Interviewer: What surface of the target does the binder cover?

Designer: A helical stretch and nearby loops of a DUF192 domain-containing protein from Chloroflexota, where aromatic and aliphatic side chains mix with charged ones. Every structure and outcome here is computed, with no measurement behind it.

Interviewer: The target sequence is: MASISWIRVGRAQKPFEPPLSLRVCRTFWSRGRGFLFSPPPPPDQGLLFWYSRPSRWDTAIHMLGVSFSLAVIWLDEKRRVVDRKLARPWQVALVPQKAAQYIIECHPTRLDDFHEGEIIDFIGA

The starting binder, our first template, is: DDDDDDDDDDDDDDDEEDDRKMFNSLIFKILFHIQYMILFAVLELIEAAEESGDEEEAEELKELAEIIIQFMIIIQKIYEKYYYLMRNND

Predicted complex (target, then binder):
Amino acid sequence: MASISWIRVGRAQKPFEPPLSLRVCRTFWSRGRGFLFSPPPPPDQGLLFWYSRPSRWDTAIHMLGVSFSLAVIWLDEKRRVVDRKLARPWQVALVPQKAAQYIIECHPTRLDDFHEGEIIDFIGA
Amino acid sequence: DDDDDDDDDDDDDDDEEDDRKMFNSLIFKILFHIQYMILFAVLELIEAAEESGDEEEAEELKELAEIIIQFMIIIQKIYEKYYYLMRNND
């Protein structure tokens, strides 16, 4: 049984202020669940989809069954932000500009904490 | 050199294959997500049947939930095999 793990994210080895903690989803099942039947996340929490390899085609996402908006941030294998989008409820497809290995899904107000090209630190992982 | 031939931005040849892989990946994820939605609905119906004391309906719904879970496992296995084969560049 895989244990539930949480990480905090930040920049230059300092956590974001306010803090943002992400529950790590490493399996097809946990990523498939996403926010299904979950309330909207508070601004200090979200999900981190962790893939085994970078891919553009495999890191496209959908919002079917999700009735609230999310900030979506794609990170490449070096944890560099390669794309960021506001995902609207029931949106069929969101596609990153470049190959990604990690996806952050969190409260929409956190979108402006991430800028393309910046490296994001996983703190406590 | 800024105004050159007609093939400058006219064709991103690899995008068509990439779009097809992306579409297929999304389809598997959407199918799996739909099964999650159905499963959670069945689980709620099981709870309601148990609360009302309808043991026969609750048992039938649990059998349905198991079938849904097996279908989800099949979708996962097909996805993993498909994308393992498609990601193998050798």
């Amino acid at each position: 049984m895989a244990s539930i793990s949480w990480i905090r994210v930040g920049r230059a080895q300092k956590p974001f202020e306010p803090p943002l903690s992400l529950r790590v989803c490493r399996t097809f099942w946990s990523r498939g669940r996403g926010f299904l039947f979950s309330p909207p996340p508070p601004p200090d929490q979200g999900l981190l989809f962790w893939y085994s390899r970078p891919s553009r085609w495999d890191t496209a996402i959908h919002m079917l069954g999700v009735s609230f908006s999310l900030a979506v941030i794609w990170l490449d294998e070096k944890r560099r932000v390669v794309d960021r989008k506001l995902a609207r409820p029931w949106q069929v497809a969101l596609v990153p500009q470049k190959a990604a290995q990690y996806i952050i899904e969190c409260h929409p107000t956190r979108l402006d904490d991430f800028h393309e090209g910046e490296i994001i630190d996983f703190i406590g992982a | 050199d800024d105004d050159d031939d007609d093939d400058d931005d006219d064709d991103d040849d690899d995008d068509e294959e990439d779009d097809r892989k992306m579409f297929n990946s999304l389809i598997f994820k959407i199918l799996f997500h739909i099964q999650y939605m159905i499963l959670f609905a069945v689980l709620e119906l099981i709870e309601a049947a148990e609360e009302s004391g309808d043991e026969e309906e609750a048992e039938e719904l649990k059998e349905l939930a198991e079938i849904i879970i097996q279908f989800m496992i099949i979708i996962q296995k097909i996805y993993e095999k498909y994308y393992y084969l498609m990601r193998n560049n050798d």

Each round compares a change with the template, the best design so far. True or false: Leu26→Phe is predicted to outperform it.

Designer: False, it is predicted to underperform. Neither design settles into a reliable pose, so any explanation is tentative. A rigid ring may fit this spot on the binder's first helix less well than leucine.

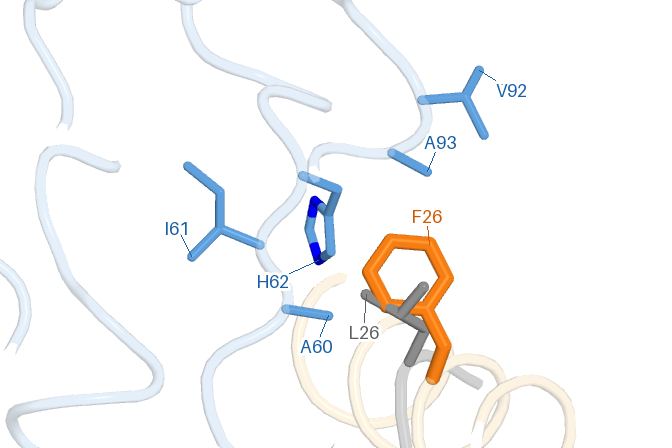
Leu26→Phe near target Ala60, Ile61 and His62, with the old side chain gray, the new one orange and target residues blue. Each close-up shows one of several predicted models, with close polar atoms joined by dashes; the discussion ignores those that don't recur across predictions.

Interviewer: What does Phe32→Pro do to predicted binding strength?

Designer: It decreases. The docking is uncertain on both sides, but proline lacks the backbone hydrogen that a helix needs, so it could distort the first helix as well as removing a ring.

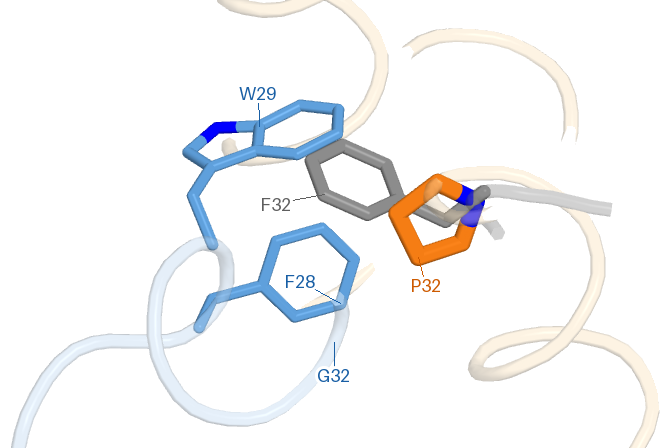
Phe32→Pro with target Phe28, Trp29 and Gly32.

Interviewer: Is Phe32→Tyr tolerated without loss of predicted affinity?

Designer: No, predicted affinity is lost, again without a trustworthy pose. Tyrosine keeps the ring and adds only a hydroxyl. Taken with proline, that suggests the position prefers a wholly nonpolar ring.

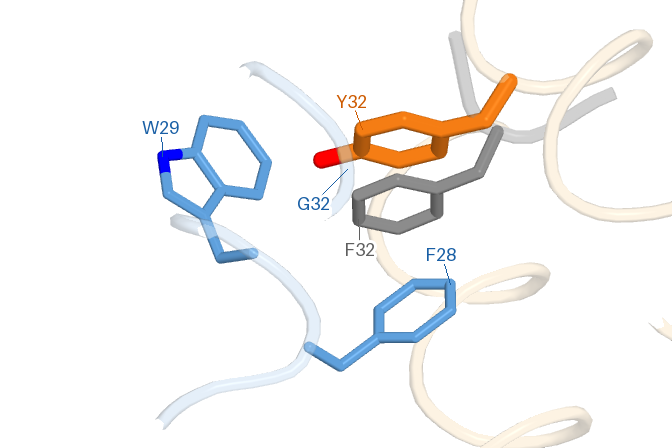
Phe32→Tyr with target Phe28, Trp29 and Gly32.

Interviewer: Up, down or flat: where does Tyr79→Gly send modelled binding?

Designer: Down. I have no dependable contacts to compare, but glycine strips a large side chain from the second helix and makes its backbone more flexible. Either could be costly.

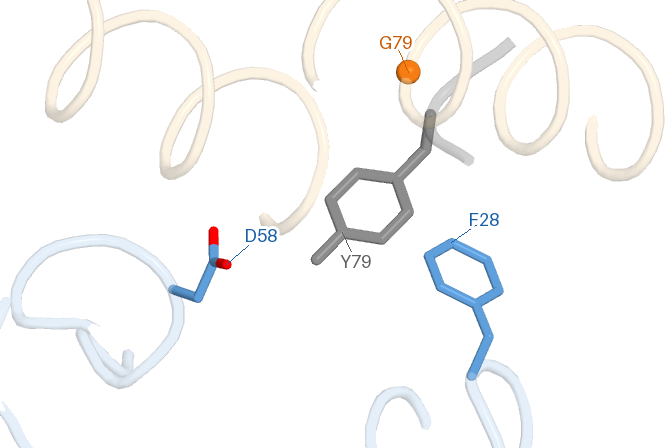
Tyr79→Gly with target Phe28 and Asp58.

Interviewer: With Ser25→Asn, would the computed complex be more or less stable?

Designer: Less stable. Both residues are polar, but asparagine is bigger and may be awkward at this point in the first helix. With neither design placed reliably, that remains a guess.

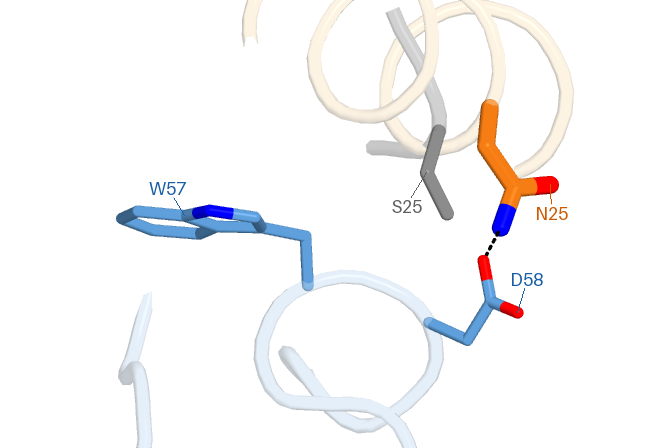
Ser25→Asn with target Trp57 and Asp58.

Interviewer: Would Ile69→Ser be preferred over the template?

Designer: No, the template is predicted to bind better. Both poses are uncertain, so contacts cannot explain it. Putting a small polar residue in place of a hydrophobic one in the second helix might weaken the binder's own packing.

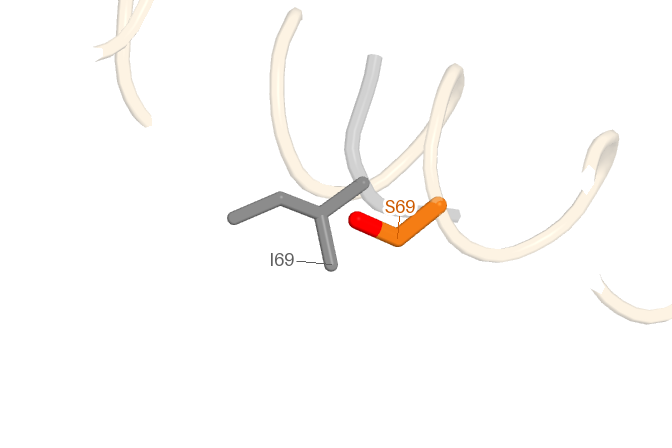
Ile69→Ser, with no target residue close enough to draw.

Interviewer: True or false: Phe40→Tyr should beat the template in predicted binding.

Designer: False, the two about tie. This first-helix position seems to accept an added hydroxyl, though a tie between two designs without a settled pose says little. Phe40 stays.

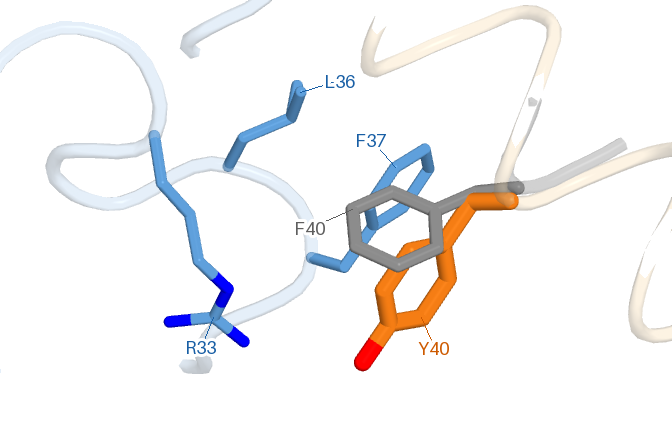
Phe40→Tyr with target Arg33, Leu36 and Phe37.

Interviewer: How does Met37→Lys affect expected binding strength?

Designer: It decreases. The poses remain unresolved. Both side chains are long and flexible, but lysine ends in a charge, which would be costly if this part of the first helix meets a nonpolar surface.

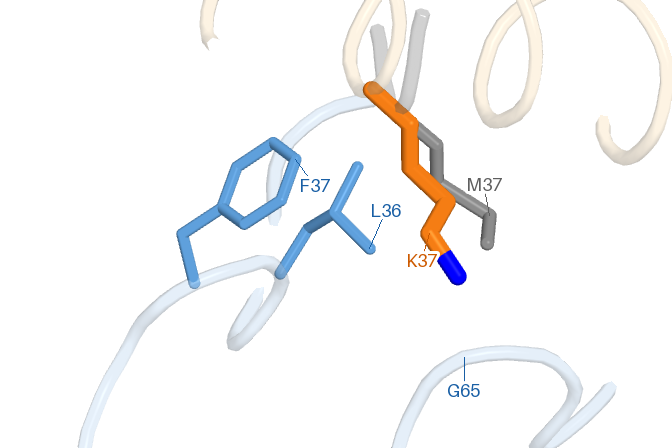
Met37→Lys with target Leu36, Phe37 and Gly65.

Interviewer: Can the binder take Tyr84→Glu without losing affinity?

Designer: Yes, and predicted affinity even improves, so this becomes the template. The model now has a credible pose, yet Glu84, on the second helix, makes no consistent contact with the target. The benefit is presumably indirect, perhaps because glutamate suits a solvent-facing helical position better than tyrosine.

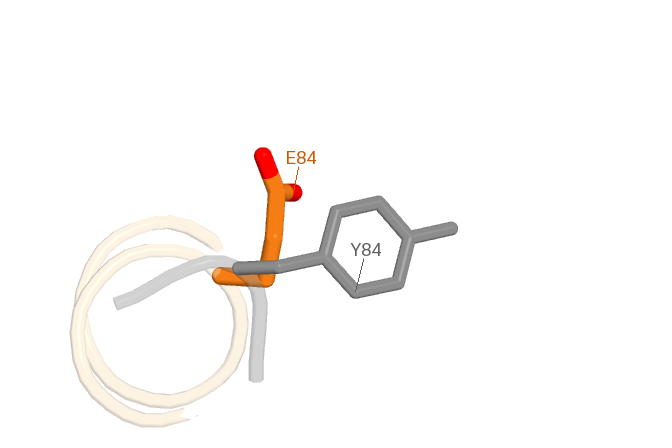
Tyr84→Glu, with no target residue close enough to draw.

Interviewer: Is predicted binding up, down or flat with Phe40→Met?

Designer: Down, by a large margin. In the template, Phe40 rests against the target's Arg33 and Phe37, and with methionine the reliable pose disappears altogether. A ring can lie against both an arginine and another ring, and a slender, flexible chain may be unable to hold that arrangement.

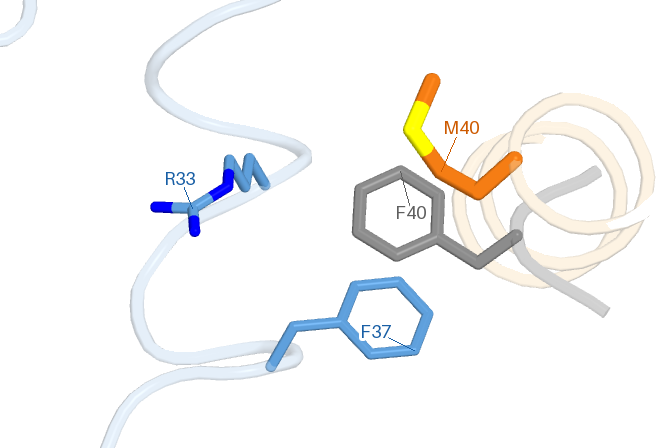
Phe40→Met with target Arg33 and Phe37.

Interviewer: Would Asp18→Phe make the modelled complex more or less stable?

Designer: Far more stable, and it joins Glu84 in the template. Asp18, in the first helix, forms a salt bridge with the target's Arg56. Phenylalanine gives that up and packs against the target's Arg56, Trp57 and Val95. Around the target's Asp58, binder Ser25 gains a hydrogen bond and binder Tyr79 gains packing, while binder Lys29 loses a hydrogen bond to the backbone of target Ala60. I infer that covering this largely nonpolar patch is worth more than the charge pair.

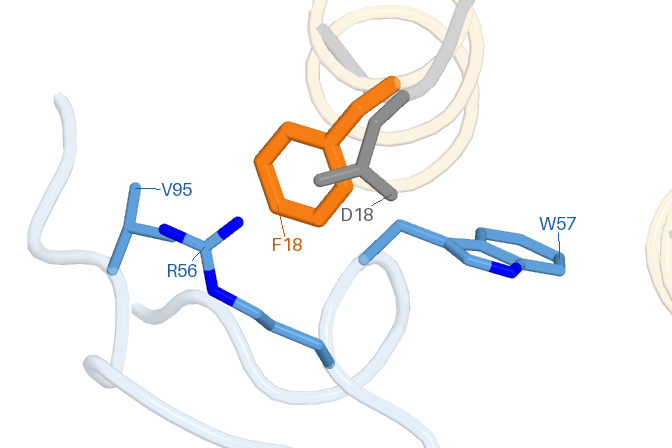
Asp18→Phe with target Arg56, Trp57 and Val95.

Interviewer: Would the predictions choose Arg87→His over the template?

Designer: No, the template is expected to bind better. Arg87, on the second helix, leans on the target's Arg53 despite their like charges. Histidine eases that pairing and touches target Arg53 and Trp57, and binder Tyr83 also gains contact with Arg53. That all sounds helpful, so the contacts do not explain the loss.

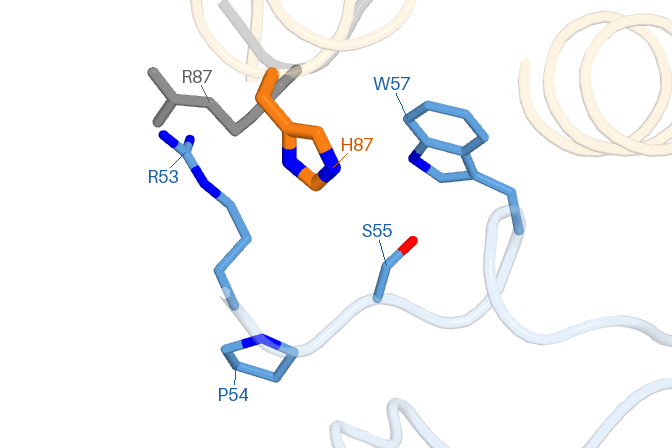
Arg87→His with target Arg53, Pro54, Ser55 and Trp57.

Interviewer: True or false: Tyr36→Met comes out ahead in computed binding.

Designer: False, they are about level, and Tyr36 stays. From the first helix, tyrosine hydrogen-bonds to the backbone of target Trp29 and packs against target Trp29, Gly32, Arg33 and Leu36. Methionine keeps the last three but loses Trp29, while binder Lys29 picks up target Phe28. The shared packing may matter more than the hydrogen bond.

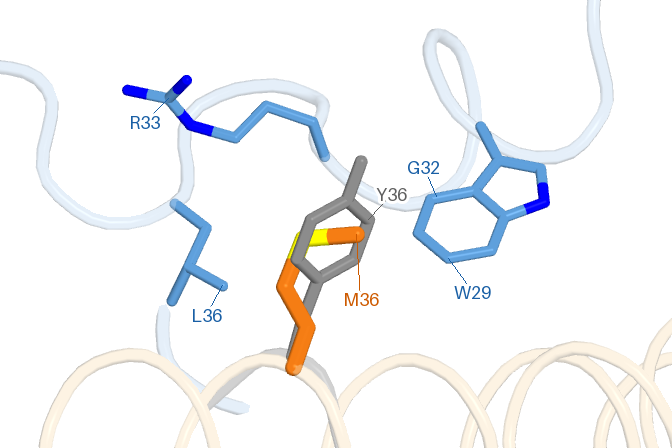
Tyr36→Met with target Trp29, Gly32, Arg33 and Leu36.

Interviewer: What is the predicted impact of Ile73→Ala?

Designer: Binding strength is essentially unaffected, so the template stands. Either residue only grazes the target's Trp29 from the second helix, so there is probably little interface to lose by trimming it.

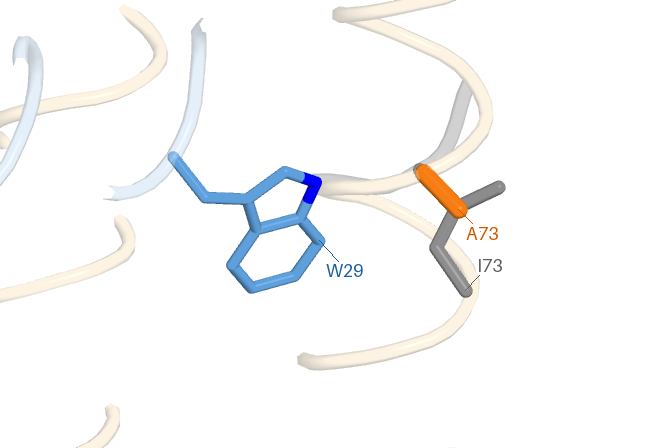
Ile73→Ala with target Trp29.

Interviewer: Is Phe40→Leu tolerated?

Designer: Yes, with predicted affinity about unchanged, and Phe40 is kept. Leucine preserves the contacts with target Arg33 and Phe37 and adds target Leu36, although binder Tyr36 loses its hydrogen bond to the backbone of target Trp29. So a ring is not essential after all. Phenylalanine, tyrosine and leucine all branch at the gamma carbon and methionine does not, which suggests that breadth near the helix matters.

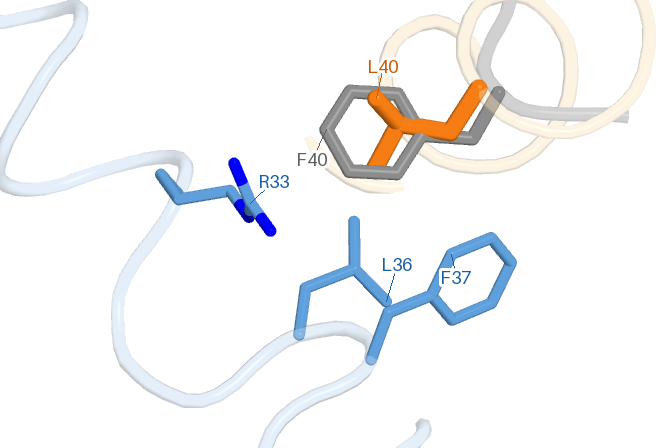
Phe40→Leu with target Arg33, Leu36 and Phe37.

Interviewer: Up, down or flat for modelled binding with His33→Arg?

Designer: Up, and it enters the template. His33, in the first helix, hydrogen-bonds to the backbone of target Gly32 and packs against target Leu36 and His62. Arginine retains all that and adds hydrogen bonds to the backbone of the target's Arg33 and Leu64. Its reach and multiple donors probably let it tie the target's helical stretch to a neighbouring loop.

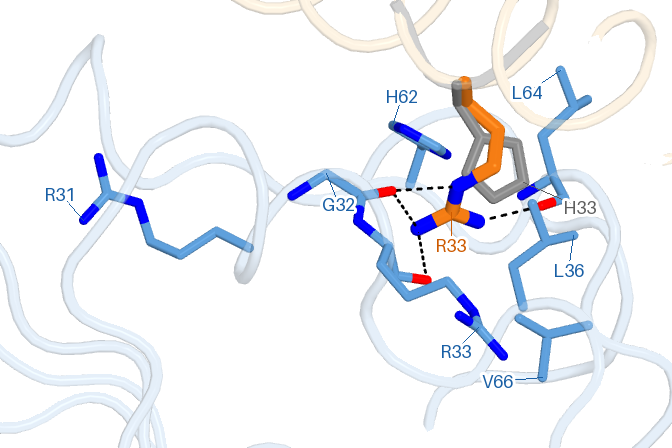
His33→Arg with target residues including Gly32, Arg33, Leu36, His62 and Leu64.

Interviewer: Would Ile30→Met leave the predicted complex more or less stable?

Designer: About equally stable, so Ile30 remains. Isoleucine, in the first helix, sits against the target's His62. Methionine also reaches target Leu64, as do binder Arg33, Ile34 and Met37 in this variant. The extra packing brings no clear gain, perhaps because ordering a flexible side chain offsets it.

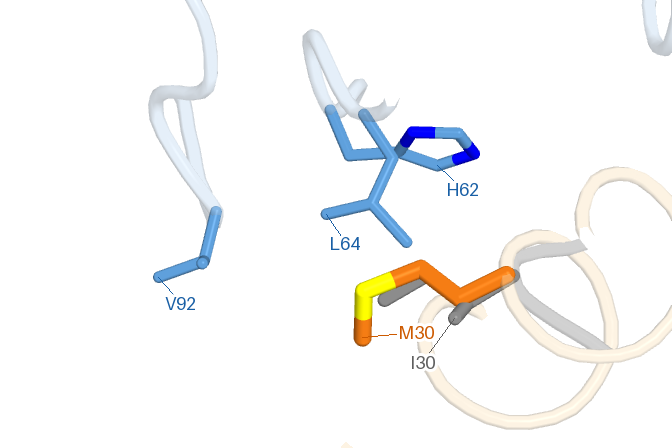
Ile30→Met with target His62, Leu64 and Val92.

Interviewer: Which design is best overall?

Designer: The one carrying Tyr84→Glu, Asp18→Phe and His33→Arg. It is predicted to bind far better than the start, with a confidently modelled interface. Its sequence is: DDDDDDDDDDDDDDDEEFDRKMFNSLIFKILFRIQYMILFAVLELIEAAEESGDEEEAEELKELAEIIIQFMIIIQKIYEKYYELMRNND

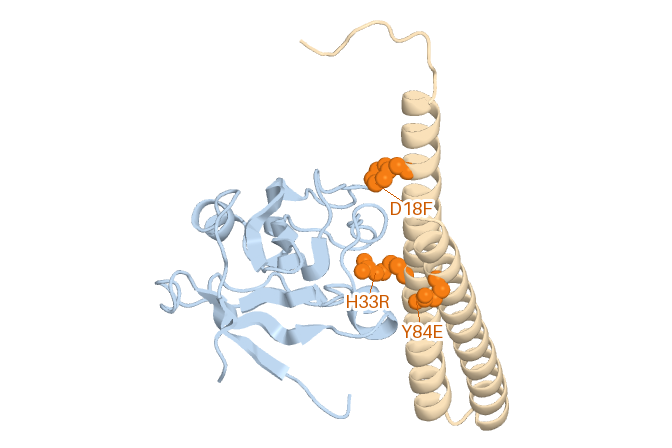
The final complex, with the target pale blue, the binder pale orange and side chains that differ from the start as orange spheres.

Interviewer: What does this target want from a binder?

Designer: The predictions favor a first helix that lays hydrophobic side chains along the surface, with a few well-placed polar ones. Binder Phe18 covers target Arg56, Trp57 and Val95, and Leu26 fits against the target's loop from Ala60 to His62. Binder Phe32 meets target Phe28 and Trp29, while Met37 meets target Leu36 and Phe37. Position 40 does best with a ring or leucine, and position 33 with a long hydrogen-bond donor that reaches the target's backbone. Binder Ser25, Lys29 and Tyr79 all hydrogen-bond with target Asp58. Away from the contacts, glutamate is favored over tyrosine at 84, and binder positions 30, 36 and 73 allow some latitude.

The predictions argue against methionine at binder position 40 and histidine at 87. More tentatively, since those poses are uncertain, they disfavor asparagine at 25, phenylalanine at 26, proline or tyrosine at 32, lysine at 37, serine at 69 and glycine at 79.